A tryptophan on one of the target's helices sits at the centre of this site, flanked by an arginine-rich loop and a patch of glycine, proline and tyrosine. The target is a DNA-binding PadR family transcriptional regulator from Micromonosporaceae, and the binder is a 119-residue nanobody. All structures and effects on binding described here are computed predictions, not laboratory measurements.

Target sequence: MAGSMVDGALVAVLDVLLDAWDRQAEVHGWEIMHRSRRSGPVVYRALDRLEEMGWITASWEALKAGEQRPRLRYYRIVAEKVDLARARTAGYHRPSPRLRPRFGT

Starting nanobody: EVQLLESGGGEVQPGGSLRLSCAASGFIFSDDAMSWYRQAPGKQREWVSVIVYEGYTQYAESVKGRFTISRDNAKNTLYLQMSSLRAEDTAVYYCAKLDPDNNANVEYWGQGTLVTVKP

The predicted pose of the binder on its target:
Amino acid sequence: MAGSMVDGALVAVLDVLLDAWDRQAEVHGWEIMHRSRRSGPVVYRALDRLEEMGWITASWEALKAGEQRPRLRYYRIVAEKVDLARARTAGYHRPSPRLRPRFGT
Amino acid sequence: EVQLLESGGGEVQPGGSLRLSCAASGFIFSDDAMSWYRQAPGKQREWVSVIVYEGYTQYAESVKGRFTISRDNAKNTLYLQMSSLRAEDTAVYYCAKLDPDNNANVEYWGQGTLVTVKP
């Protein structure tokens, strides 16, 4: 049960990271929580695992002097792992059931 | 509609303690990072603390070790436990819902609750 939840979370997190990669952007952990619809403990466990595997890197943002807000931790997929990440998420995506109705089929 | 309603402010002596609460509604509370800000008279609003979940918090250097942010997702409530209060902690304290899609800028503010630390 717990392992299955982590595996699903890993794929959901990768999907968000791949979307950011396609835009040549980094994404912070709170964006990943929001977009994946997963809780903080689940998302950050998945991010730790991906970082340990060498699939992503993380960096703290550099705040301007005097800027008063929390520092964000940004994540990006390692370029050489992108094809592996796409392969891992390909089995996760299904054709949308919201395609135009097929009446009379 | 998003609503953030702070409470628990008041007057306190230096070295005293207060606990602030923020009742949240109109969004899925557990999915978002929540924050406290404060604004002292004549000064700009400044960040105090953020909580993503129980295991992930950050604090402004000026309050680290004295303030503790927490949340109760079952009650949709954000807390700030303040201790070892000082005169410079006098401010209106604001609950804030952060916007995950806009560099974690504040999306919604509460009305604020006043904390006064009397000399």
């Amino acid at each position: 049960m717990a392992g299955s939840m982590v595996d699903g979370a890993l794929v959901a997190v990768l999907d968000v990271l791949l979307d950011a990669w396609d835009r040549q952007a980094e994404v912070h952990g709170w964006e990943i929580m929001h977009r994946s619809r997963r809780s903080g403990p689940v998302v950050y466990r998945a991010l730790d695992r991906l970082e340990e595997m060498g699939w992503i890197t993380a960096s703290w943002e550099a705040l301007k002097a005097g800027e008063q807000r929390p520092r964000l931790r940004y994540y990006r997929i390692v370029a050489e792992k992108v094809d592996l990440a796409r392969a891992r998420t390909a089995g996760y995506h299904r054709p949308s059931p919201r395609l135009r109705p097929r009446f009379g089929t | 509609e998003v609503q953030l309603l702070e409470s628990g402010g008041g007057e306190v002596q230096p070295g005293g303690s207060l606990r602030l609460s923020c009742a949240a509604s109109g969004f899925i509370f557990s999915d978002d990072a929540m924050s406290w800000y404060r604004q002292a008279p004549g000064k700009q609003r400044e960040w105090v603390s953020v909580i993503v979940y129980e295991g992930y918090t950050q604090y402004a250097e000026s309050v680290k070790g004295r303030f503790t942010i927490s949340r109760d997702n079952a009650k949709n409530t954000l807390y700030l436990q303040m201790s070892s209060l000082r005169a410079e902690d006098t401010a209106v304290y604001y609950c804030a819902k952060l916007d995950p899609d806009n560099n974690a800028n504040v999306e919604y503010w509460g009305q604020g609750t006043l904390v006064t630390v009397k000399p």

Numbering runs sequentially along each chain and follows no antibody scheme. Each candidate is built from and compared with the working design, the best one so far.

## Candidate 1: Gln58His, Asn103Phe

The variant with Gln58His and Asn103Phe is predicted to be strongly affinity-lowering, and the starting design stays. Binder Gln58 in CDR2 hydrogen-bonds to the backbone of target Arg71, and Asn103 in CDR3 to target Tyr74. A phenylalanine side chain cannot make the latter bond, but the variant has no reliable placement on the target, so its contacts are unknown.

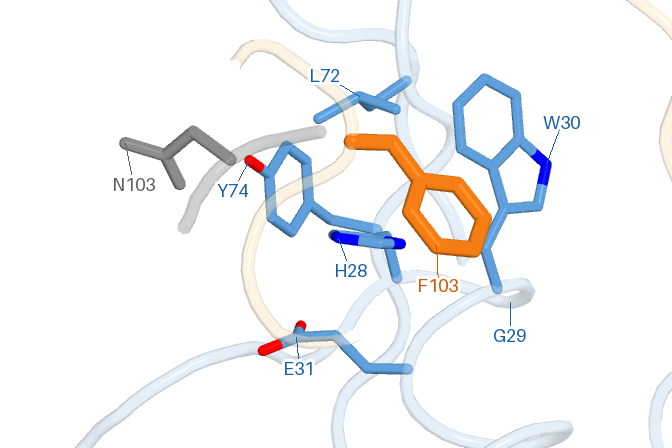
Asn103Phe laid onto the earlier pose, with the old side chain gray, the new one orange, and target residues including Trp30 and Tyr74 blue. Here and below, any dashes link polar atoms that lie close in one sampled model; the text counts only contacts that most of the models share.

## Candidate 2: Tyr53Asp, Asn103Phe

Against the target, Tyr53Asp with Asn103Phe makes for a far worse predicted binder, and neither is kept. Binder Tyr53 in CDR2 lies against target Gly40, Pro41 and Tyr44. Aspartate would bring a charge to this largely nonpolar patch, while phenylalanine again gives up the bond to target Tyr74. Either could matter, and the modelled complex is too uncertain to tell.

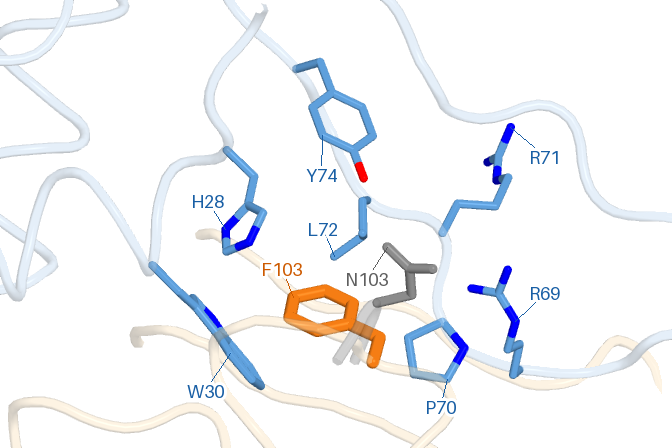
Asn103Phe with target residues including His28, Trp30, Leu72 and Tyr74.

## Candidate 3: Leu98Tyr

It is through Leu98Tyr that the binder is modified, and its predicted affinity rises. Leucine at this CDR3 position rests on target Trp30. Tyrosine keeps that contact and also reaches target Pro70, so its longer, flat side chain probably covers more of these ring surfaces. This becomes the working design.

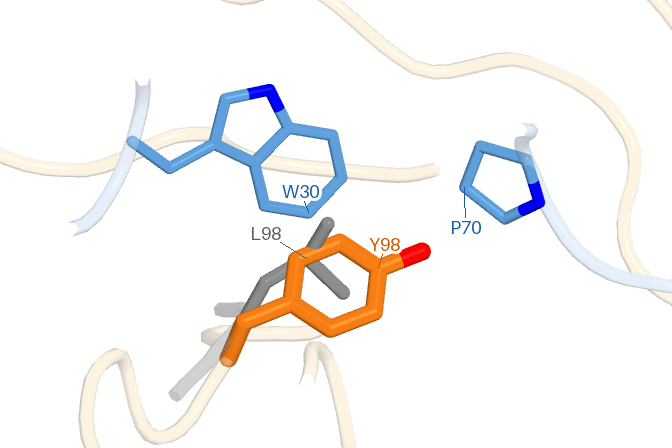
Leu98Tyr with target Trp30 and Pro70.

## Candidate 4: Asp31Glu, Asp32Leu

Built from the working design, the variant with Asp31Glu and Asp32Leu is the stronger predicted binder, and both CDR1 changes carry forward. Binder Asp31 only grazes target Met33 and His34, whereas the longer glutamate lies against the oppositely charged target Arg37. Binder Leu32 gives up the aspartate's hydrogen bond to target His34 and makes little contact.

Elsewhere, binder Trp47 gains contact with target Gln68, binder Val52 reaches target Tyr44, and binder Tyr56 hydrogen-bonds to the backbone of target Arg71. The gain cannot be assigned to either change alone.

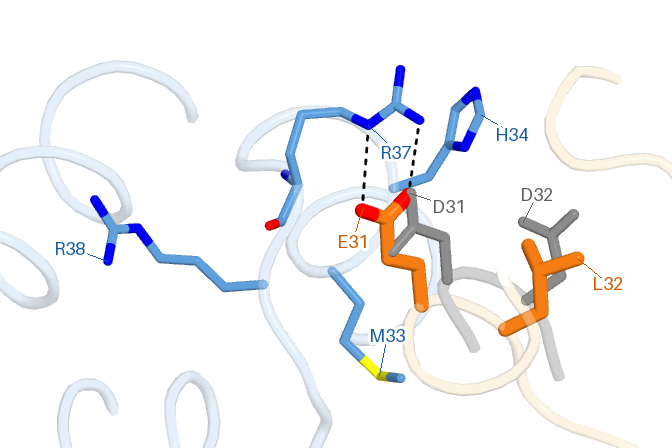
Asp31Glu and Asp32Leu with target Met33, His34, Arg37 and Arg38.

## Candidate 5: Glu31Ile, Leu32Ile

The variant with Glu31Ile and Leu32Ile is computed to be affinity-enhancing and becomes the working design. Where the binder's glutamate meets only target Arg37, Ile31 nestles against target His34, Arg37 and Arg38. Binder position 32 still just brushes target Met33 and His34. Arginine has a hydrocarbon stem beneath its charge, so broader nonpolar packing at 31 is a plausible reason, though the changes are not tested apart.

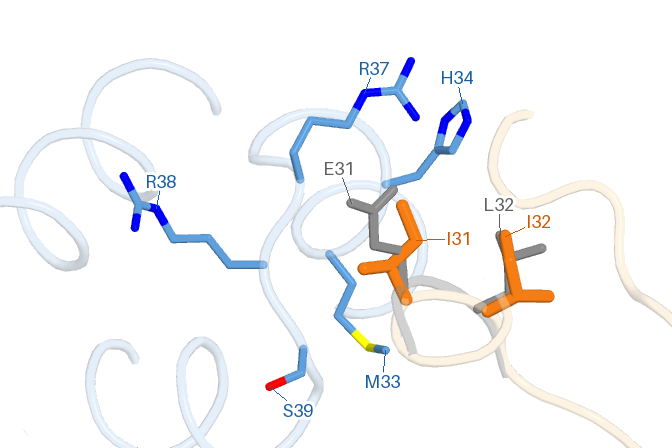
Glu31Ile and Leu32Ile with target Met33, His34, Arg37, Arg38 and Ser39.

## Candidate 6: Val50Ile, Tyr53Met

Val50Ile with Tyr53Met makes for a much worse binder in the prediction, and both are dropped. Binder Val50 in CDR2 sits against target Trp30 and Pro70, where an extra carbon might cause crowding. Methionine replaces the ring that covers target Gly40, Pro41 and Tyr44 with a flexible chain. No dependable binding arrangement emerges to check either idea.

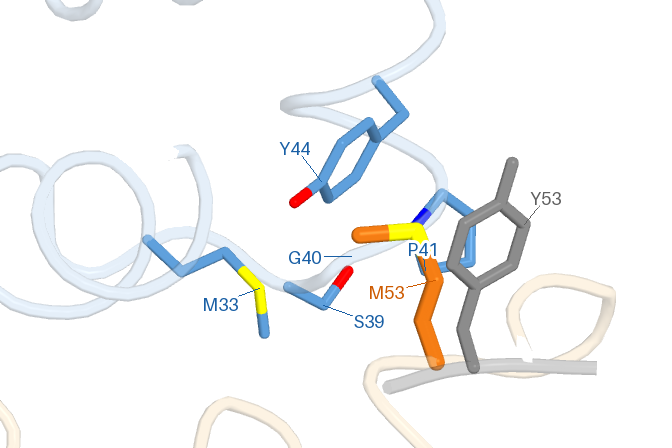
Tyr53Met laid onto the earlier pose, with target residues including Gly40, Pro41 and Tyr44.

## Candidate 7: Val52Ile, Tyr56Phe

The binder is modified through Val52Ile and Tyr56Phe, and its predicted affinity falls, so the working design stands. In CDR2, Ile52 touches target Trp30, Met33 and Tyr44 just as valine does, and Phe56 keeps tyrosine's contacts with target Tyr44 and Trp60. Binder Gln58 even gains contact with target Pro70. The contacts do not explain the loss.

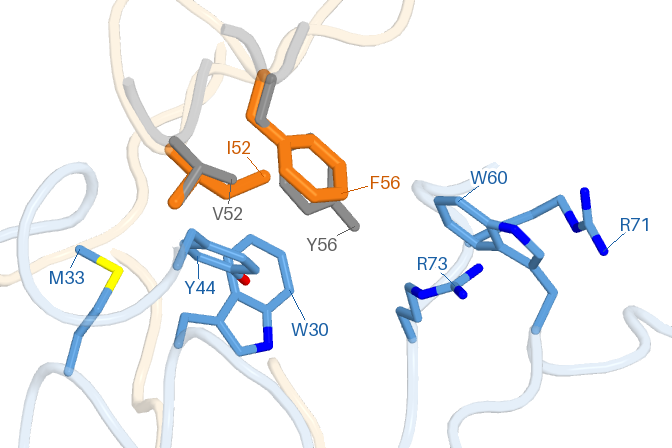
Val52Ile and Tyr56Phe with target residues including Trp30, Met33, Tyr44 and Trp60.

## Candidate 8: Pro100Gln, Ala104Phe

Made from the working design, the variant with Pro100Gln and Ala104Phe is by far the weaker predicted binder and is set aside. In CDR3, Pro100 rests on target His34 and hydrogen-bonds through its backbone to target His28. Glutamine loses both and only skims target Trp30. Binder Phe104 keeps alanine's contacts with target Trp30 and Leu72 and adds Pro70.

However, the nanobody shifts, and its Ile31 leaves target His34, Arg37 and Arg38. Added bulk or the loss of proline's rigidity could be responsible.

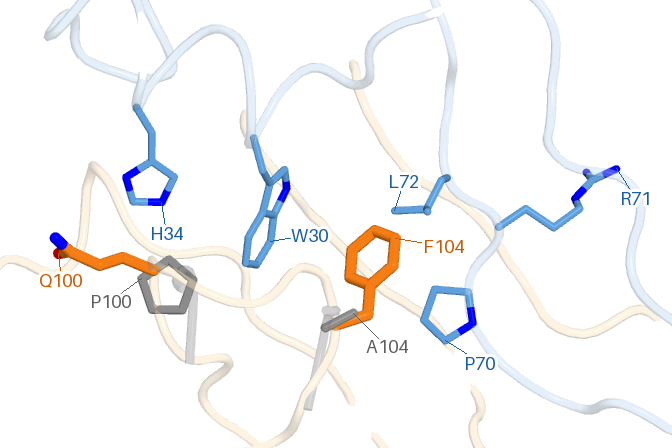
Pro100Gln and Ala104Phe, with the old binder laid onto the new pose, near target Trp30, His34, Pro70 and Leu72.

## Candidate 9: Ile31Tyr, Asn103Phe

The variant with Ile31Tyr and Asn103Phe is modelled as sharply affinity-lowering and is not kept. Binder Tyr31 stays on target Arg37 and Arg38, adds Ser39 and a hydrogen bond to the Arg37 backbone, but leaves His34. Binder Phe103 trades the bond to target Tyr74 for contact with His28, Trp30 and Glu31, while binder Ala104 loses target Trp30. The new contacts apparently do not repay those displaced.

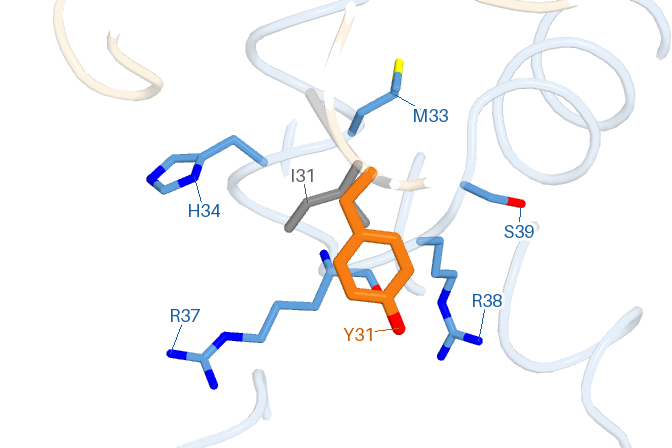
Ile31Tyr with target Met33, His34, Arg37, Arg38 and Ser39.

## Candidate 10: Tyr53Asn

Against the target, Tyr53Asn makes for a far worse predicted binder, so tyrosine stays. Asparagine still touches target Gly40 and Pro41 but no longer reaches Tyr44, and binder Gln58 picks up target Pro70. As a lone change, this ties the loss to position 53. A short polar amide probably cannot replace a broad ring lying against the helix.

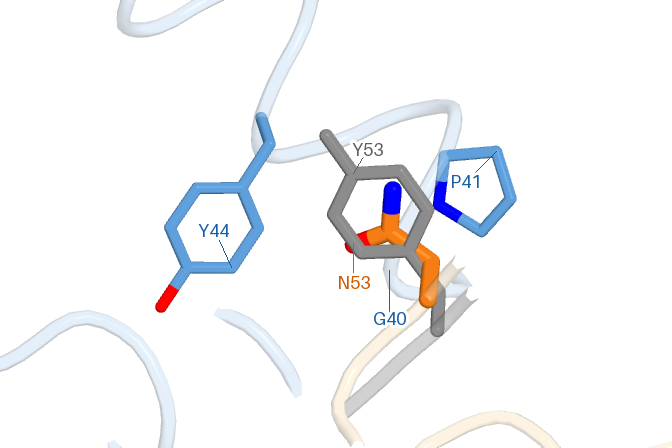
Tyr53Asn with target Gly40, Pro41 and Tyr44.

## Candidate 11: Ser35Arg, Tyr53His

It is through Ser35Arg and Tyr53His that the binder is modified, and its expected affinity falls steeply. Neither carries forward. Binder Ser35 in CDR1 lies at the edge of contact with target Pro70, where arginine may not fit. Histidine offers target Gly40, Pro41 and Tyr44 a smaller, more polar ring than tyrosine. Both explanations are tentative, as the variant cannot be placed reliably.

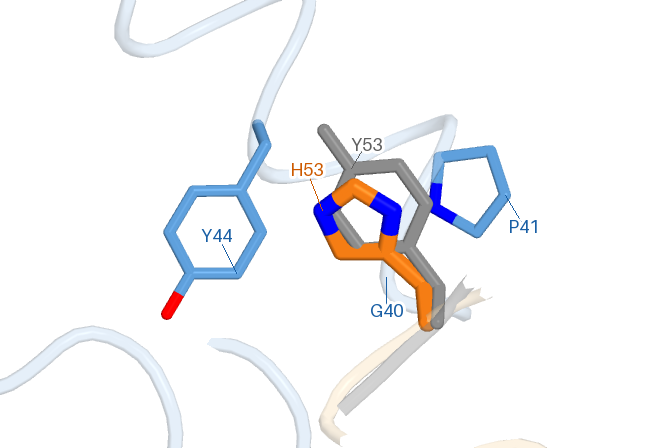
Tyr53His laid onto the earlier pose, with target Gly40, Pro41 and Tyr44.

## Candidate 12: Val52Asn, Asp101Gly

Derived from the working design, the variant with Val52Asn and Asp101Gly is predicted to be much the weaker binder and is dropped. Asparagine puts a polar group where binder Val52 meets target Trp30, Met33 and Tyr44. In CDR3, Asp101 forms a salt bridge with target Arg35 and a hydrogen bond with His34, though it lies near the like charge of target Glu31. Glycine removes that side chain altogether. How the variant would sit remains unresolved.

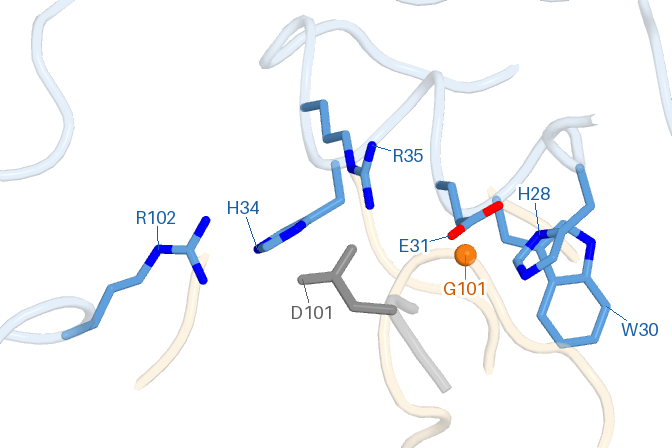
Asp101Gly laid onto the earlier pose, with target residues including Glu31, His34 and Arg35.

## Candidate 13: Ile28Val, Ser30Met

The variant with Ile28Val and Ser30Met is predicted to be roughly affinity-preserving, and the working design stays. In CDR1, either residue at 28 only grazes target Arg37. Binder Ser30 lightly brushes target Met33, Ser39 and Gly40, while methionine settles against Ser39. These positions seem peripheral enough that the firmer contact matters little.

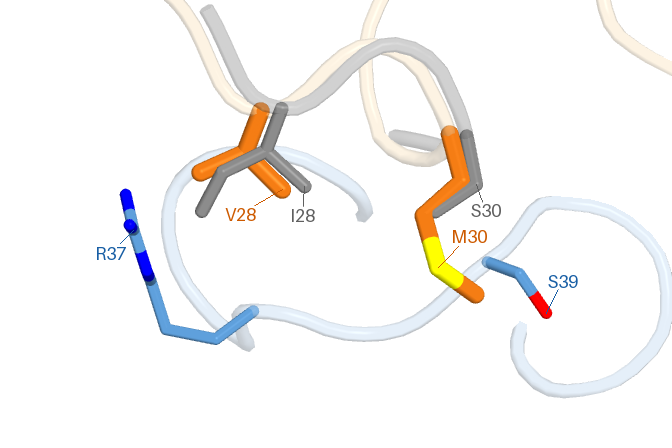
Ile28Val and Ser30Met with target Arg37 and Ser39.

## Candidate 14: Tyr53Leu, Glu54Tyr

Tyr53Leu with Glu54Tyr makes for a far worse modelled binder, and both are discarded. Leucine is nonpolar but lacks the flat face that binder Tyr53 presents to target Gly40, Pro41 and Tyr44. Its CDR2 neighbour Glu54 has no consistent target contact, and a ring there does not rescue the variant. No trustworthy pose is available to show new contacts.

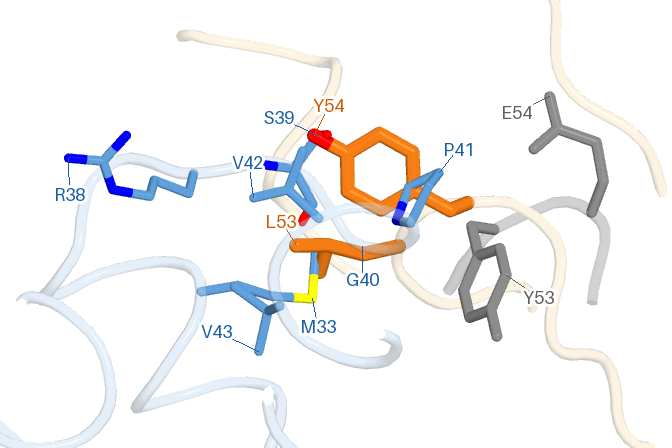
Tyr53Leu and Glu54Tyr laid onto the earlier pose, with target Met33 and Arg38 through Val43.

## Candidate 15: Ser35Val, Tyr53Arg

The binder is modified through Ser35Val and Tyr53Arg, and its computed affinity falls sharply, leaving the working design unchanged. Valine adds bulk where binder Ser35 scarcely meets target Pro70. Arginine replaces the ring on target Gly40, Pro41 and Tyr44 with a positive charge, which may be unwelcome on an arginine-rich target. The placement is too uncertain to confirm this.

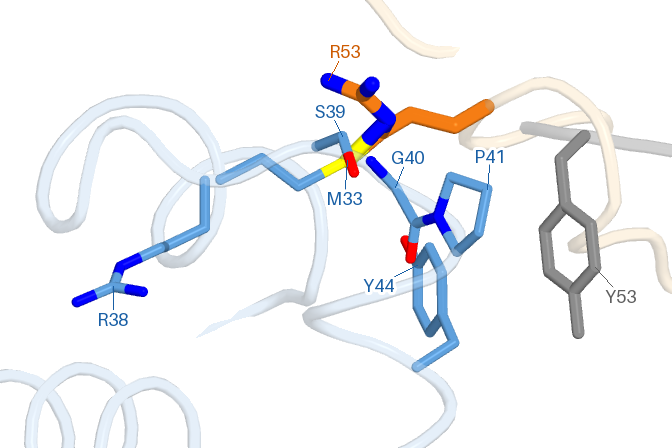
Tyr53Arg with target residues including Arg38, Gly40, Pro41 and Tyr44.

## Candidate 16: Ser30Gly, Tyr53Arg

Built from the working design, the variant with Ser30Gly and Tyr53Arg is expected to be a far weaker binder and is not kept. Binder Ser30 makes only marginal contact with target Met33, Ser39 and Gly40, so losing the tyrosine from target Gly40, Pro41 and Tyr44 is the likelier cause. Glycine could also loosen CDR1, and the prediction settles on no clear pose.

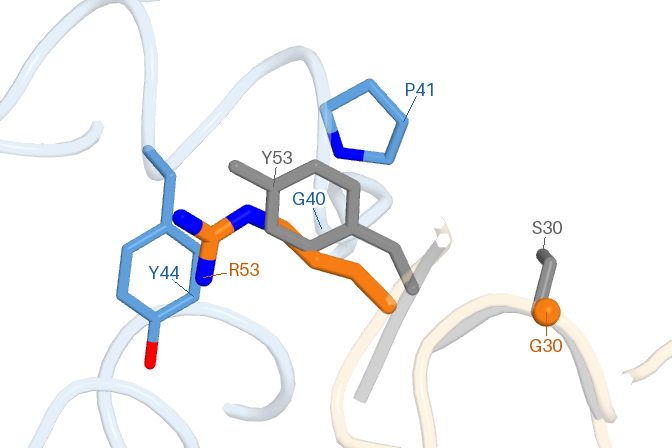
Ser30Gly and Tyr53Arg laid onto the earlier pose, with target Gly40, Pro41 and Tyr44.

## The resulting design

Candidate 5 is the best overall. It differs from the start by Asp31Ile, Asp32Ile and Leu98Tyr, and is predicted to bind far better, with a confidently modelled interface.

Final sequence: EVQLLESGGGEVQPGGSLRLSCAASGFIFSIIAMSWYRQAPGKQREWVSVIVYEGYTQYAESVKGRFTISRDNAKNTLYLQMSSLRAEDTAVYYCAKYDPDNNANVEYWGQGTLVTVKP

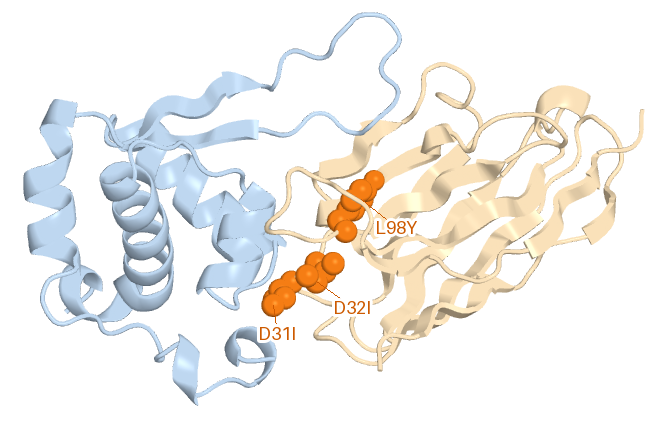
The whole final complex, with the target pale blue, the binder pale orange, and side chains that differ from the start as orange spheres.

## What the target wants

The predictions favor a nonpolar surround for target Trp30, made of binder Ala33, Val50, Val52, Tyr98 and Ala104, with tyrosine preferred over leucine at 98. Framework Trp47 covers the nearby target loop from Gln68 to Pro70. On target Gly40, Pro41 and Tyr44, they favor binder Tyr53, with Tyr56 alongside on target Tyr44 and Trp60. Every candidate that replaces Tyr53 fares far worse, although only asparagine is tested alone.

In CDR1, they favor the isoleucine pair at 31 and 32, with Ile31 against target His34, Arg37 and Arg38. The best design also retains polar links from binder Gln58, the Pro100 backbone, Asp101 and Asn103.

The clearest thing to avoid is giving up Tyr53. On the weaker evidence of paired changes, the predictions also disfavor phenylalanine at binder positions 103 and 104, and replacing Val52, Pro100 or Asp101. Added contact alone is a poor guide here, particularly when a larger side chain arrives at the expense of packing already in place.